How does a small helical protein grip a surface that mixes aromatic rings, charged side chains and stretches of loop backbone, each calling for a different kind of partner? That is the problem at this site on the copper resistance protein NlpE from Pasteurellaceae, where strands and loops both face the binder.

The target sequence: MKKLTLIALATILSACSMLQQKTVSGTYQGTLPCADCEKIEAKLELNNDGTYQYSTIYHKNKEQHPFIEKGTYSWDANKSGVIRLINSDNIAIKVADTYAEFCDASGNTINSKKLNYKLQKVVQ

The starting minibinder, 66 residues long: SEQELKVLTIQYFLTLRFKIQRINRTIKKGMSKENKKEIISILNEIVDLIKSYIKEAIEIIKEDEQ

Folding the sequences together gives this model.
Amino acid sequence: MKKLTLIALATILSACSMLQQKTVSGTYQGTLPCADCEKIEAKLELNNDGTYQYSTIYHKNKEQHPFIEKGTYSWDANKSGVIRLINSDNIAIKVADTYAEFCDASGNTINSKKLNYKLQKVVQ
Amino acid sequence: SEQELKVLTIQYFLTLRFKIQRINRTIKKGMSKENKKEIISILNEIVDLIKSYIKEAIEIIKEDEQ
């Protein structure tokens, strides 16, 4: 009785942990605001194995500066639905069903009517 | 407002990251005379970026004092 109860409890706890780990895999694309340039084109690839690739093109003075950042992501401890790009200065990203959205340092969304920080999920 | 300052701060942070990445890329190419000039140019861009951020942030803070 007691041993069966402990096994059942442990199984329930494991299932709850897995339910809290949302699948965020996909490719997200868009244009990000830039303080001193024409535009930033961005692509964020999130993989099921916990890795990511963040590909950007910084457009300034009709020059293009491409960058590729690779690493692992983890779930933010305090903000639901938020991941951290460990190898990209711990940038916080809120992942929704159809987009990934850049957050401030605390993991809060940027609610601006003028500036868009959402990358749309690529269909297919 | 507090929200306006947060929006400004993340915009400038994300832009600054690229200037650091450009410097790092230029260093990897080697420290030729041309590459040293490029690094100095990027450093001047950083100074200008910080000045713009400070000016805009102070304006937002002063508006909140109303």

The binder meets NlpE mainly through its first helix. Each variant is compared with the parent sequence, meaning the best design up to that point. Nothing here was measured: both the structures and the effects on binding are computed predictions.

## Q21R/R25I

Binder residues Q21 and R25 both rest on target F67, with Q21 hydrogen bonding to target E69 and R25 to the backbone of target P66. What does Q21R/R25I do?

The variant is predicted to bind more weakly. R21 forms a salt bridge with E69 and both new residues touch F67, but isoleucine cannot supply the hydrogen bond to P66. That loss may matter, though the two substitutions cannot be judged separately here.

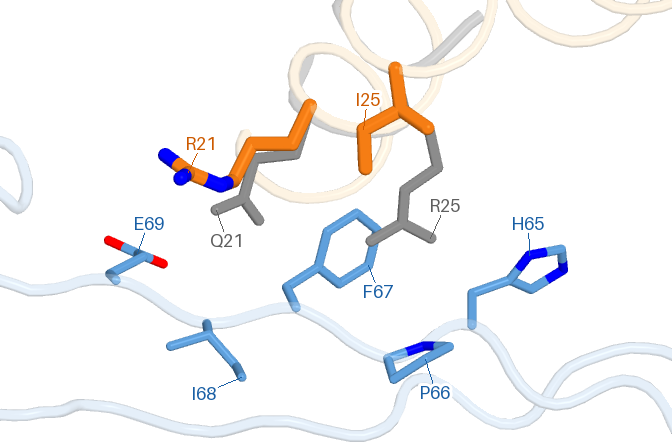
Q21R/R25I beside target P66, F67 and E69, with old side chains in gray, new ones in orange and target residues in blue. Only one of the repeated predictions is pictured each time, with dashes for its possible hydrogen bonds; the discussion ignores those that don't recur across predictions.

## R17K

The binder's R17 forms salt bridges with target E69 and D89 and lies against I91. How does another cation fare in R17K?

It underperforms in silico. Lysine keeps both salt bridges but packs against D89 instead of I91, suggesting that arginine's broad, flat tip contributes shape as well as charge.

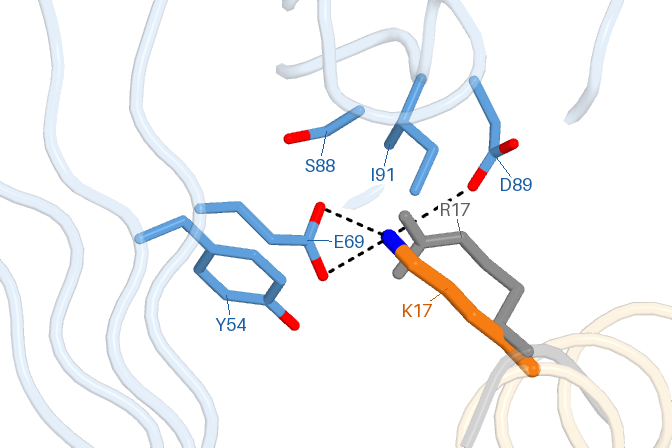
R17K with target E69, D89 and I91.

## V7Y

Binder V7 sits against the target loop residues I110, S112 and L115. What happens when V7Y puts an aromatic ring there?

The calculation disfavors it. Tyrosine retains those neighbors and adds target Y117, so lost contacts are not the explanation. The ring may be too bulky for the helix to settle comfortably.

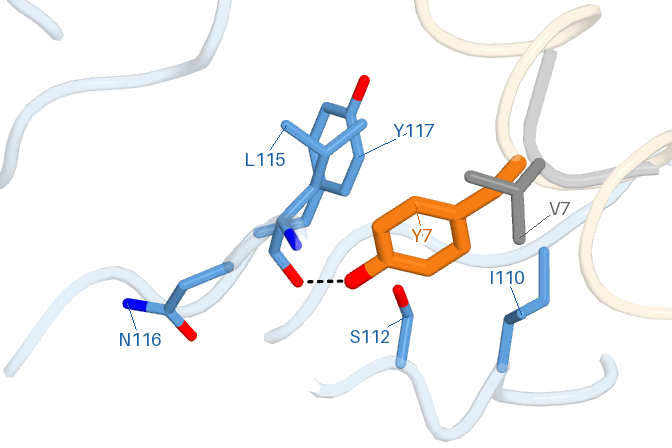
V7Y with target I110, S112, L115 and Y117.

## V7A

And if the same valine, touching target I110, S112 and L115, shrinks through V7A?

This variant is predicted to bind more tightly and becomes the parent sequence. A7 gives up the valine's packing, but its backbone hydrogen bonds to target Y117, and binder Q11 now reaches target P33 and L115. Taken with the tyrosine result, this suggests that a small side chain lets the helix approach more closely.

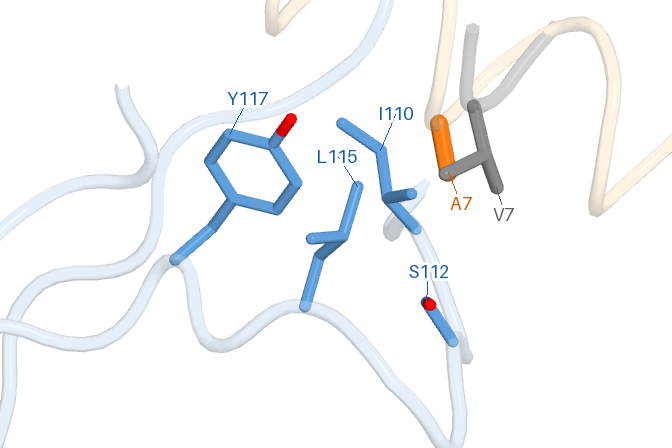
V7A among target I110, S112, L115 and Y117.

## T15R/R22W

Binder T15 touches target A35 and D36 and hydrogen bonds to the A35 backbone, while binder R22 lies across target Y58, H65 and F67. How does the complex respond to T15R/R22W?

The pair is predicted to destabilize it severely. R15 gains a salt bridge with D36 but loses A35, and binder Q11 lets go of target P33 and C34. W22 keeps the arginine's neighbors, so suspicion falls on position 15, although this variant does not isolate it.

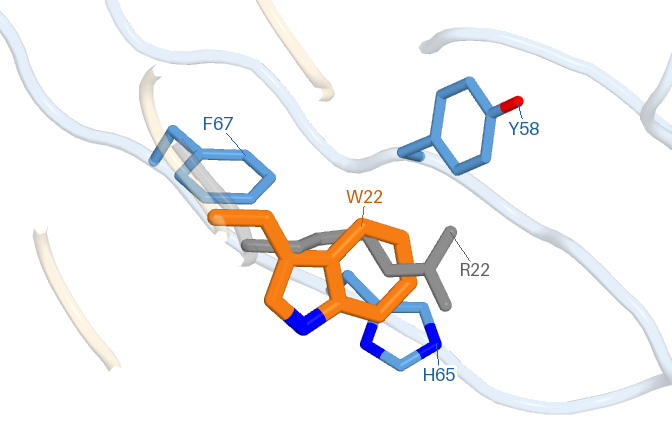
The R22W substitution with target Y58, H65 and F67.

## Q11K

The binder's Q11 contacts target P33, C34, A35 and L115, and hydrogen bonds to the C34 backbone. What comes of Q11K?

Lysine is favored by the calculation and is carried forward. It keeps the same packing and the hydrogen bond from its own backbone to target Y117, while the bond to C34 disappears. No salt bridge forms at K11, so its contacts leave the gain unexplained.

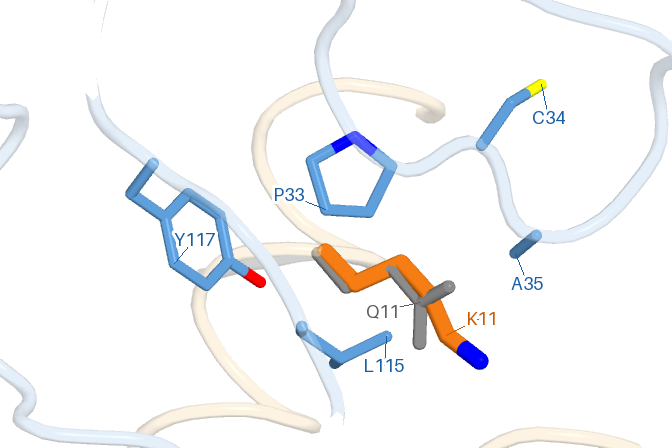
Q11K with target P33, C34, A35, L115 and Y117.

## E65L

On the binder's second helix, E65 makes no lasting contact with NlpE. Does E65L make a difference?

It is predicted to be harmless, with no advantage, and the parent sequence stays. Leucine also remains out of contact, which probably explains the indifference.

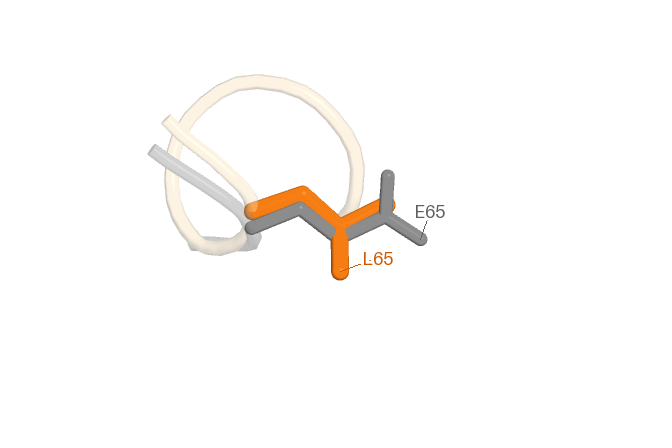
E65L, with no target residue near enough to be drawn.

## T15F

Binder T15 nestles against target A35 and hydrogen bonds to its backbone. What is the effect of T15F alone?

The variant is predicted to bind far more weakly. It cannot be placed on the target with confidence, so there are no new contacts to interpret. Phenylalanine lacks threonine's hydroxyl and is much larger; like arginine, it probably suits this close approach to the loop poorly.

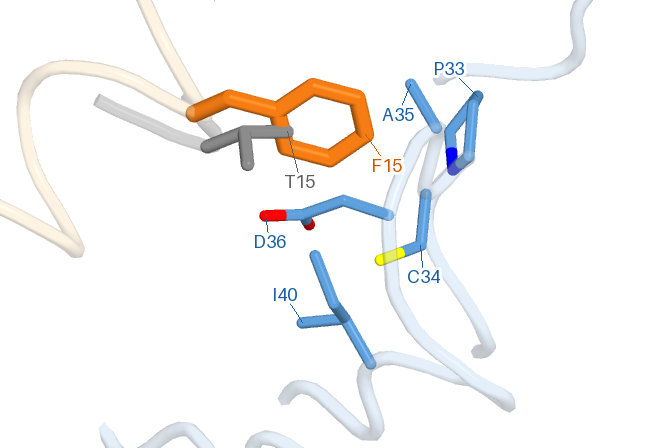
T15F with target P33, C34, A35, D36 and I40.

## F18W/K19E

Binder F18 rests on the target strand residues I40, T56, Y58 and F67. Its neighbor K19 pairs with target D36 and hydrogen bonds to Y58, while sitting near the target's positive K60. Where does F18W/K19E lead?

Together the substitutions are predicted to be harmful. W18 leaves I40 and T56 and meets target D36, K60 and H65. E19 pairs with K60, but loses the Y58 bond and faces the negative D36. A displaced ring, the new repulsion or both could be responsible.

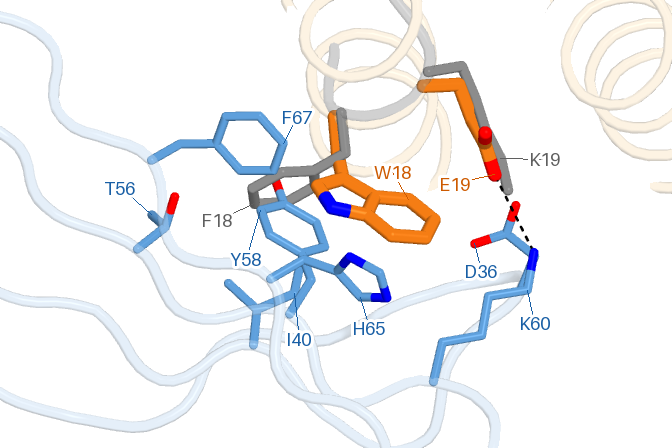
F18W/K19E with target D36, I40, T56, Y58, K60 and F67.

## R17Y/F18V

Binder R17 bridges target E69 and D89, and binder F18 covers the patch around target Y58 and F67. What about R17Y/F18V?

This combination underperforms in silico. Y17 hydrogen bonds to E69 but makes no salt bridges, and V18 reaches only Y58. Binder R22 also loses target F67, and binder E45 its salt bridge to target K60. Reduced charge pairing and thinner packing plausibly both contribute.

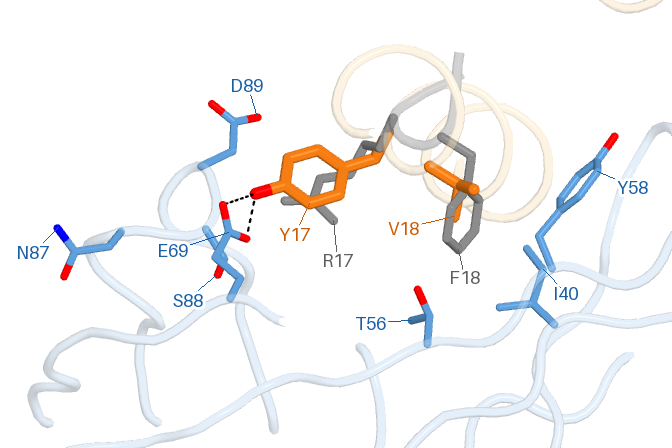
R17Y/F18V with target I40, T56, Y58, E69 and D89.

## K11F

Binder K11 runs along target P33, C34, A35 and L115, a largely nonpolar group. How does the hydrophobic substitution K11F compare?

Predicted binding is weaker. Phenylalanine touches the same residues, but the backbone hydrogen bonds from binder positions 7 and 11 to target Y117 vanish, as does a salt bridge between binder K6 and target D104. The ring seems to nudge this end of the helix out of place.

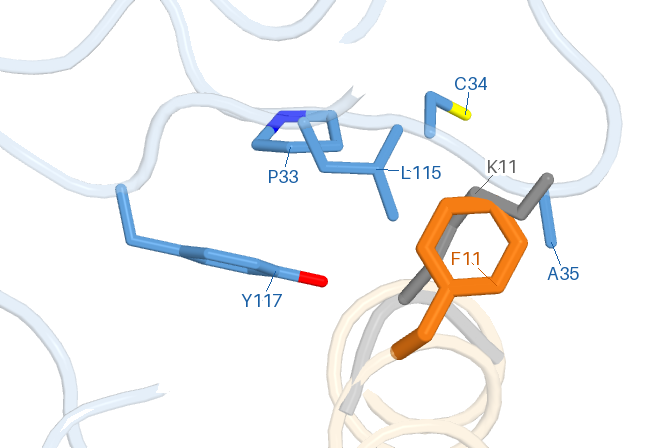
K11F beside target P33, C34, A35, L115 and Y117.

## K11I

What if K11I offers that same group, from target P33 to A35 plus L115, a branched aliphatic side chain?

The calculation strongly disfavors it. I11 keeps those contacts and touches target Y117, but its backbone bond to Y117 is gone, and binder L14 loses that ring too. Since glutamine and lysine both do better than either hydrophobic replacement, the position may need a flexible, unbranched chain with a polar end.

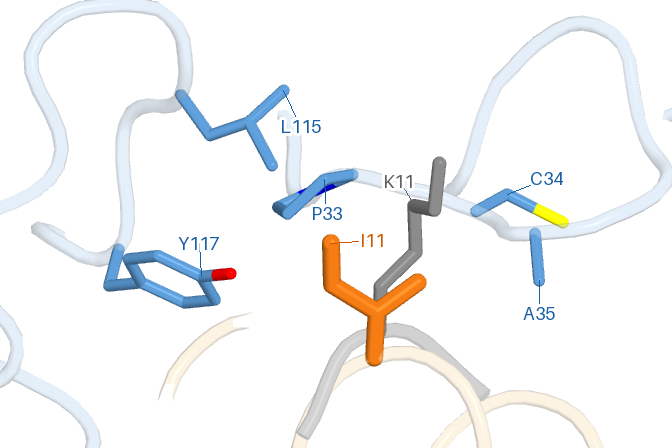
K11I with target P33, C34, A35, L115 and Y117.

## Q3A

Near the binder's N-terminus, Q3 only grazes target I110 and N111. Does trimming it with Q3A matter?

Predicted binding is essentially unchanged, and the substitution is not kept. Alanine brushes the same residues, suggesting that glutamine contributes little here.

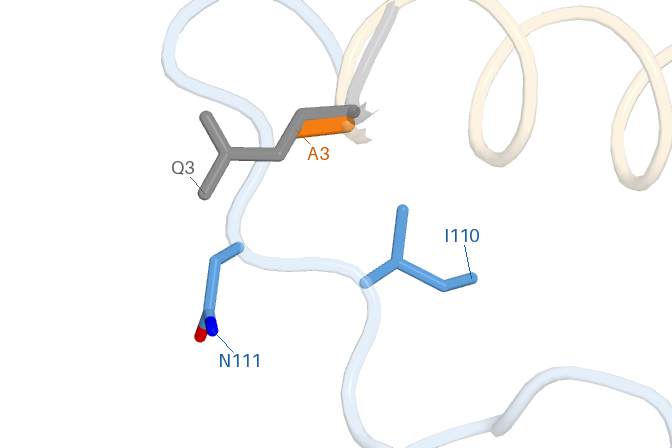
Q3A with target I110 and N111.

## Q3V/I10L

While binder Q3 skims the target, binder I10 sits against target D104, I110 and Y117. What happens with Q3V/I10L?

The pair is predicted to stabilize the complex and joins the parent sequence. V3 settles on target I110 and S112, L10 trades D104 for target F102, and binder K6 gains contact with I110. Better matching of nonpolar surfaces is a likely reason, though neither substitution can take the credit alone.

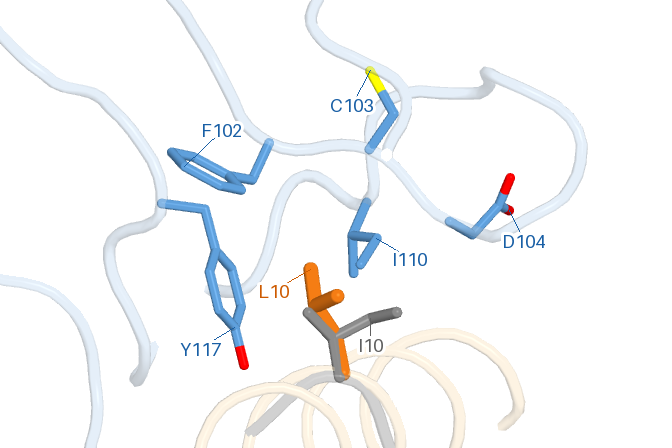
The I10L substitution with target F102, D104, I110 and Y117.

## V3N/Q21L

Binder V3 now touches target I110 and S112, and binder Q21 still meets target F67 and hydrogen bonds to E69. How does V3N/Q21L perform?

It comes out about level in silico, so the parent sequence is retained. N3 makes only glancing contact, and L21 lies against F67 and E69 without the hydrogen bond. Both changes may be minor, or one may offset the other.

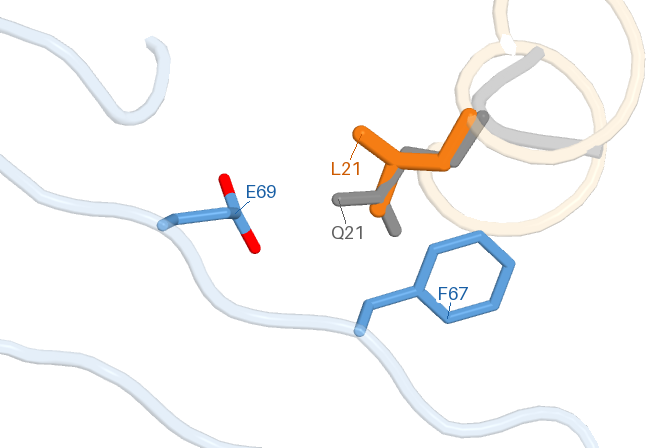
The Q21L substitution with target F67 and E69.

## Y12I

The binder's Y12 leans on target A35. What follows from replacing the ring through Y12I?

The calculation shows no real preference, and tyrosine stays. I12 scarcely reaches A35, and binder L49 loses touch with target D36, so these contacts appear to be peripheral.

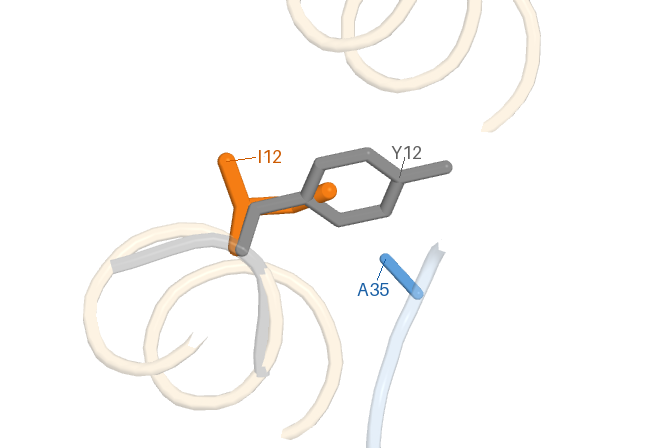
Y12I with target A35.

## What NlpE asks of a binder

The best design of the series carries Q3V/V7A/I10L/Q11K and is predicted to bind much more tightly than the start, with a confidently modelled interface.

Its sequence: SEVELKALTLKYFLTLRFKIQRINRTIKKGMSKENKKEIISILNEIVDLIKSYIKEAIEIIKEDEQ

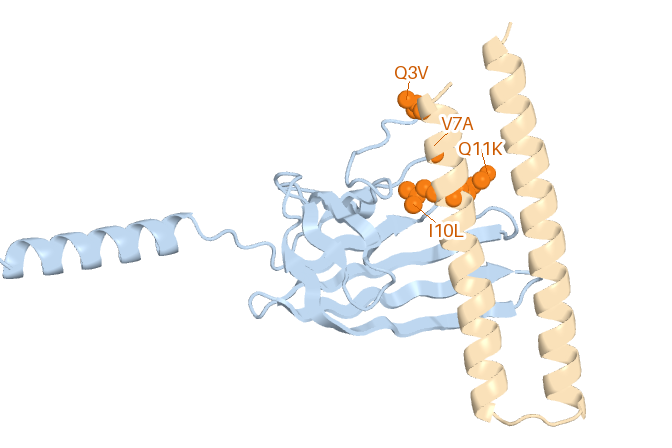
The final complex, with the target in pale blue, the binder in pale orange and side chains that differ from the start as orange spheres.

The predictions favor a first helix that lies close against the target's loops. That means a small residue at binder position 7 and a flexible one, preferably lysine, at 11, with both backbones bonded to target Y117. Valine at 3 and leucine at 10 are favored as a pair near target I110 and F102. At binder position 15, the preference is for threonine, compact and able to hydrogen bond to the target's A35 backbone.

Farther along, the calculation favors keeping binder R17 between target E69 and D89. Binder F18 on the strand surface, K19 beside target D36 and R25 at the target's P66 backbone also look worth preserving, though that evidence comes from paired substitutions. Binder positions 12 and 65 tolerate the replacements tried.

The predictions argue against bulky side chains at 7 and 15, phenylalanine or isoleucine at 11, and treating lysine as equivalent to arginine at 17. On this surface, they tend to favor a side chain that leaves the backbone hydrogen bonds intact over one that simply offers more nonpolar area.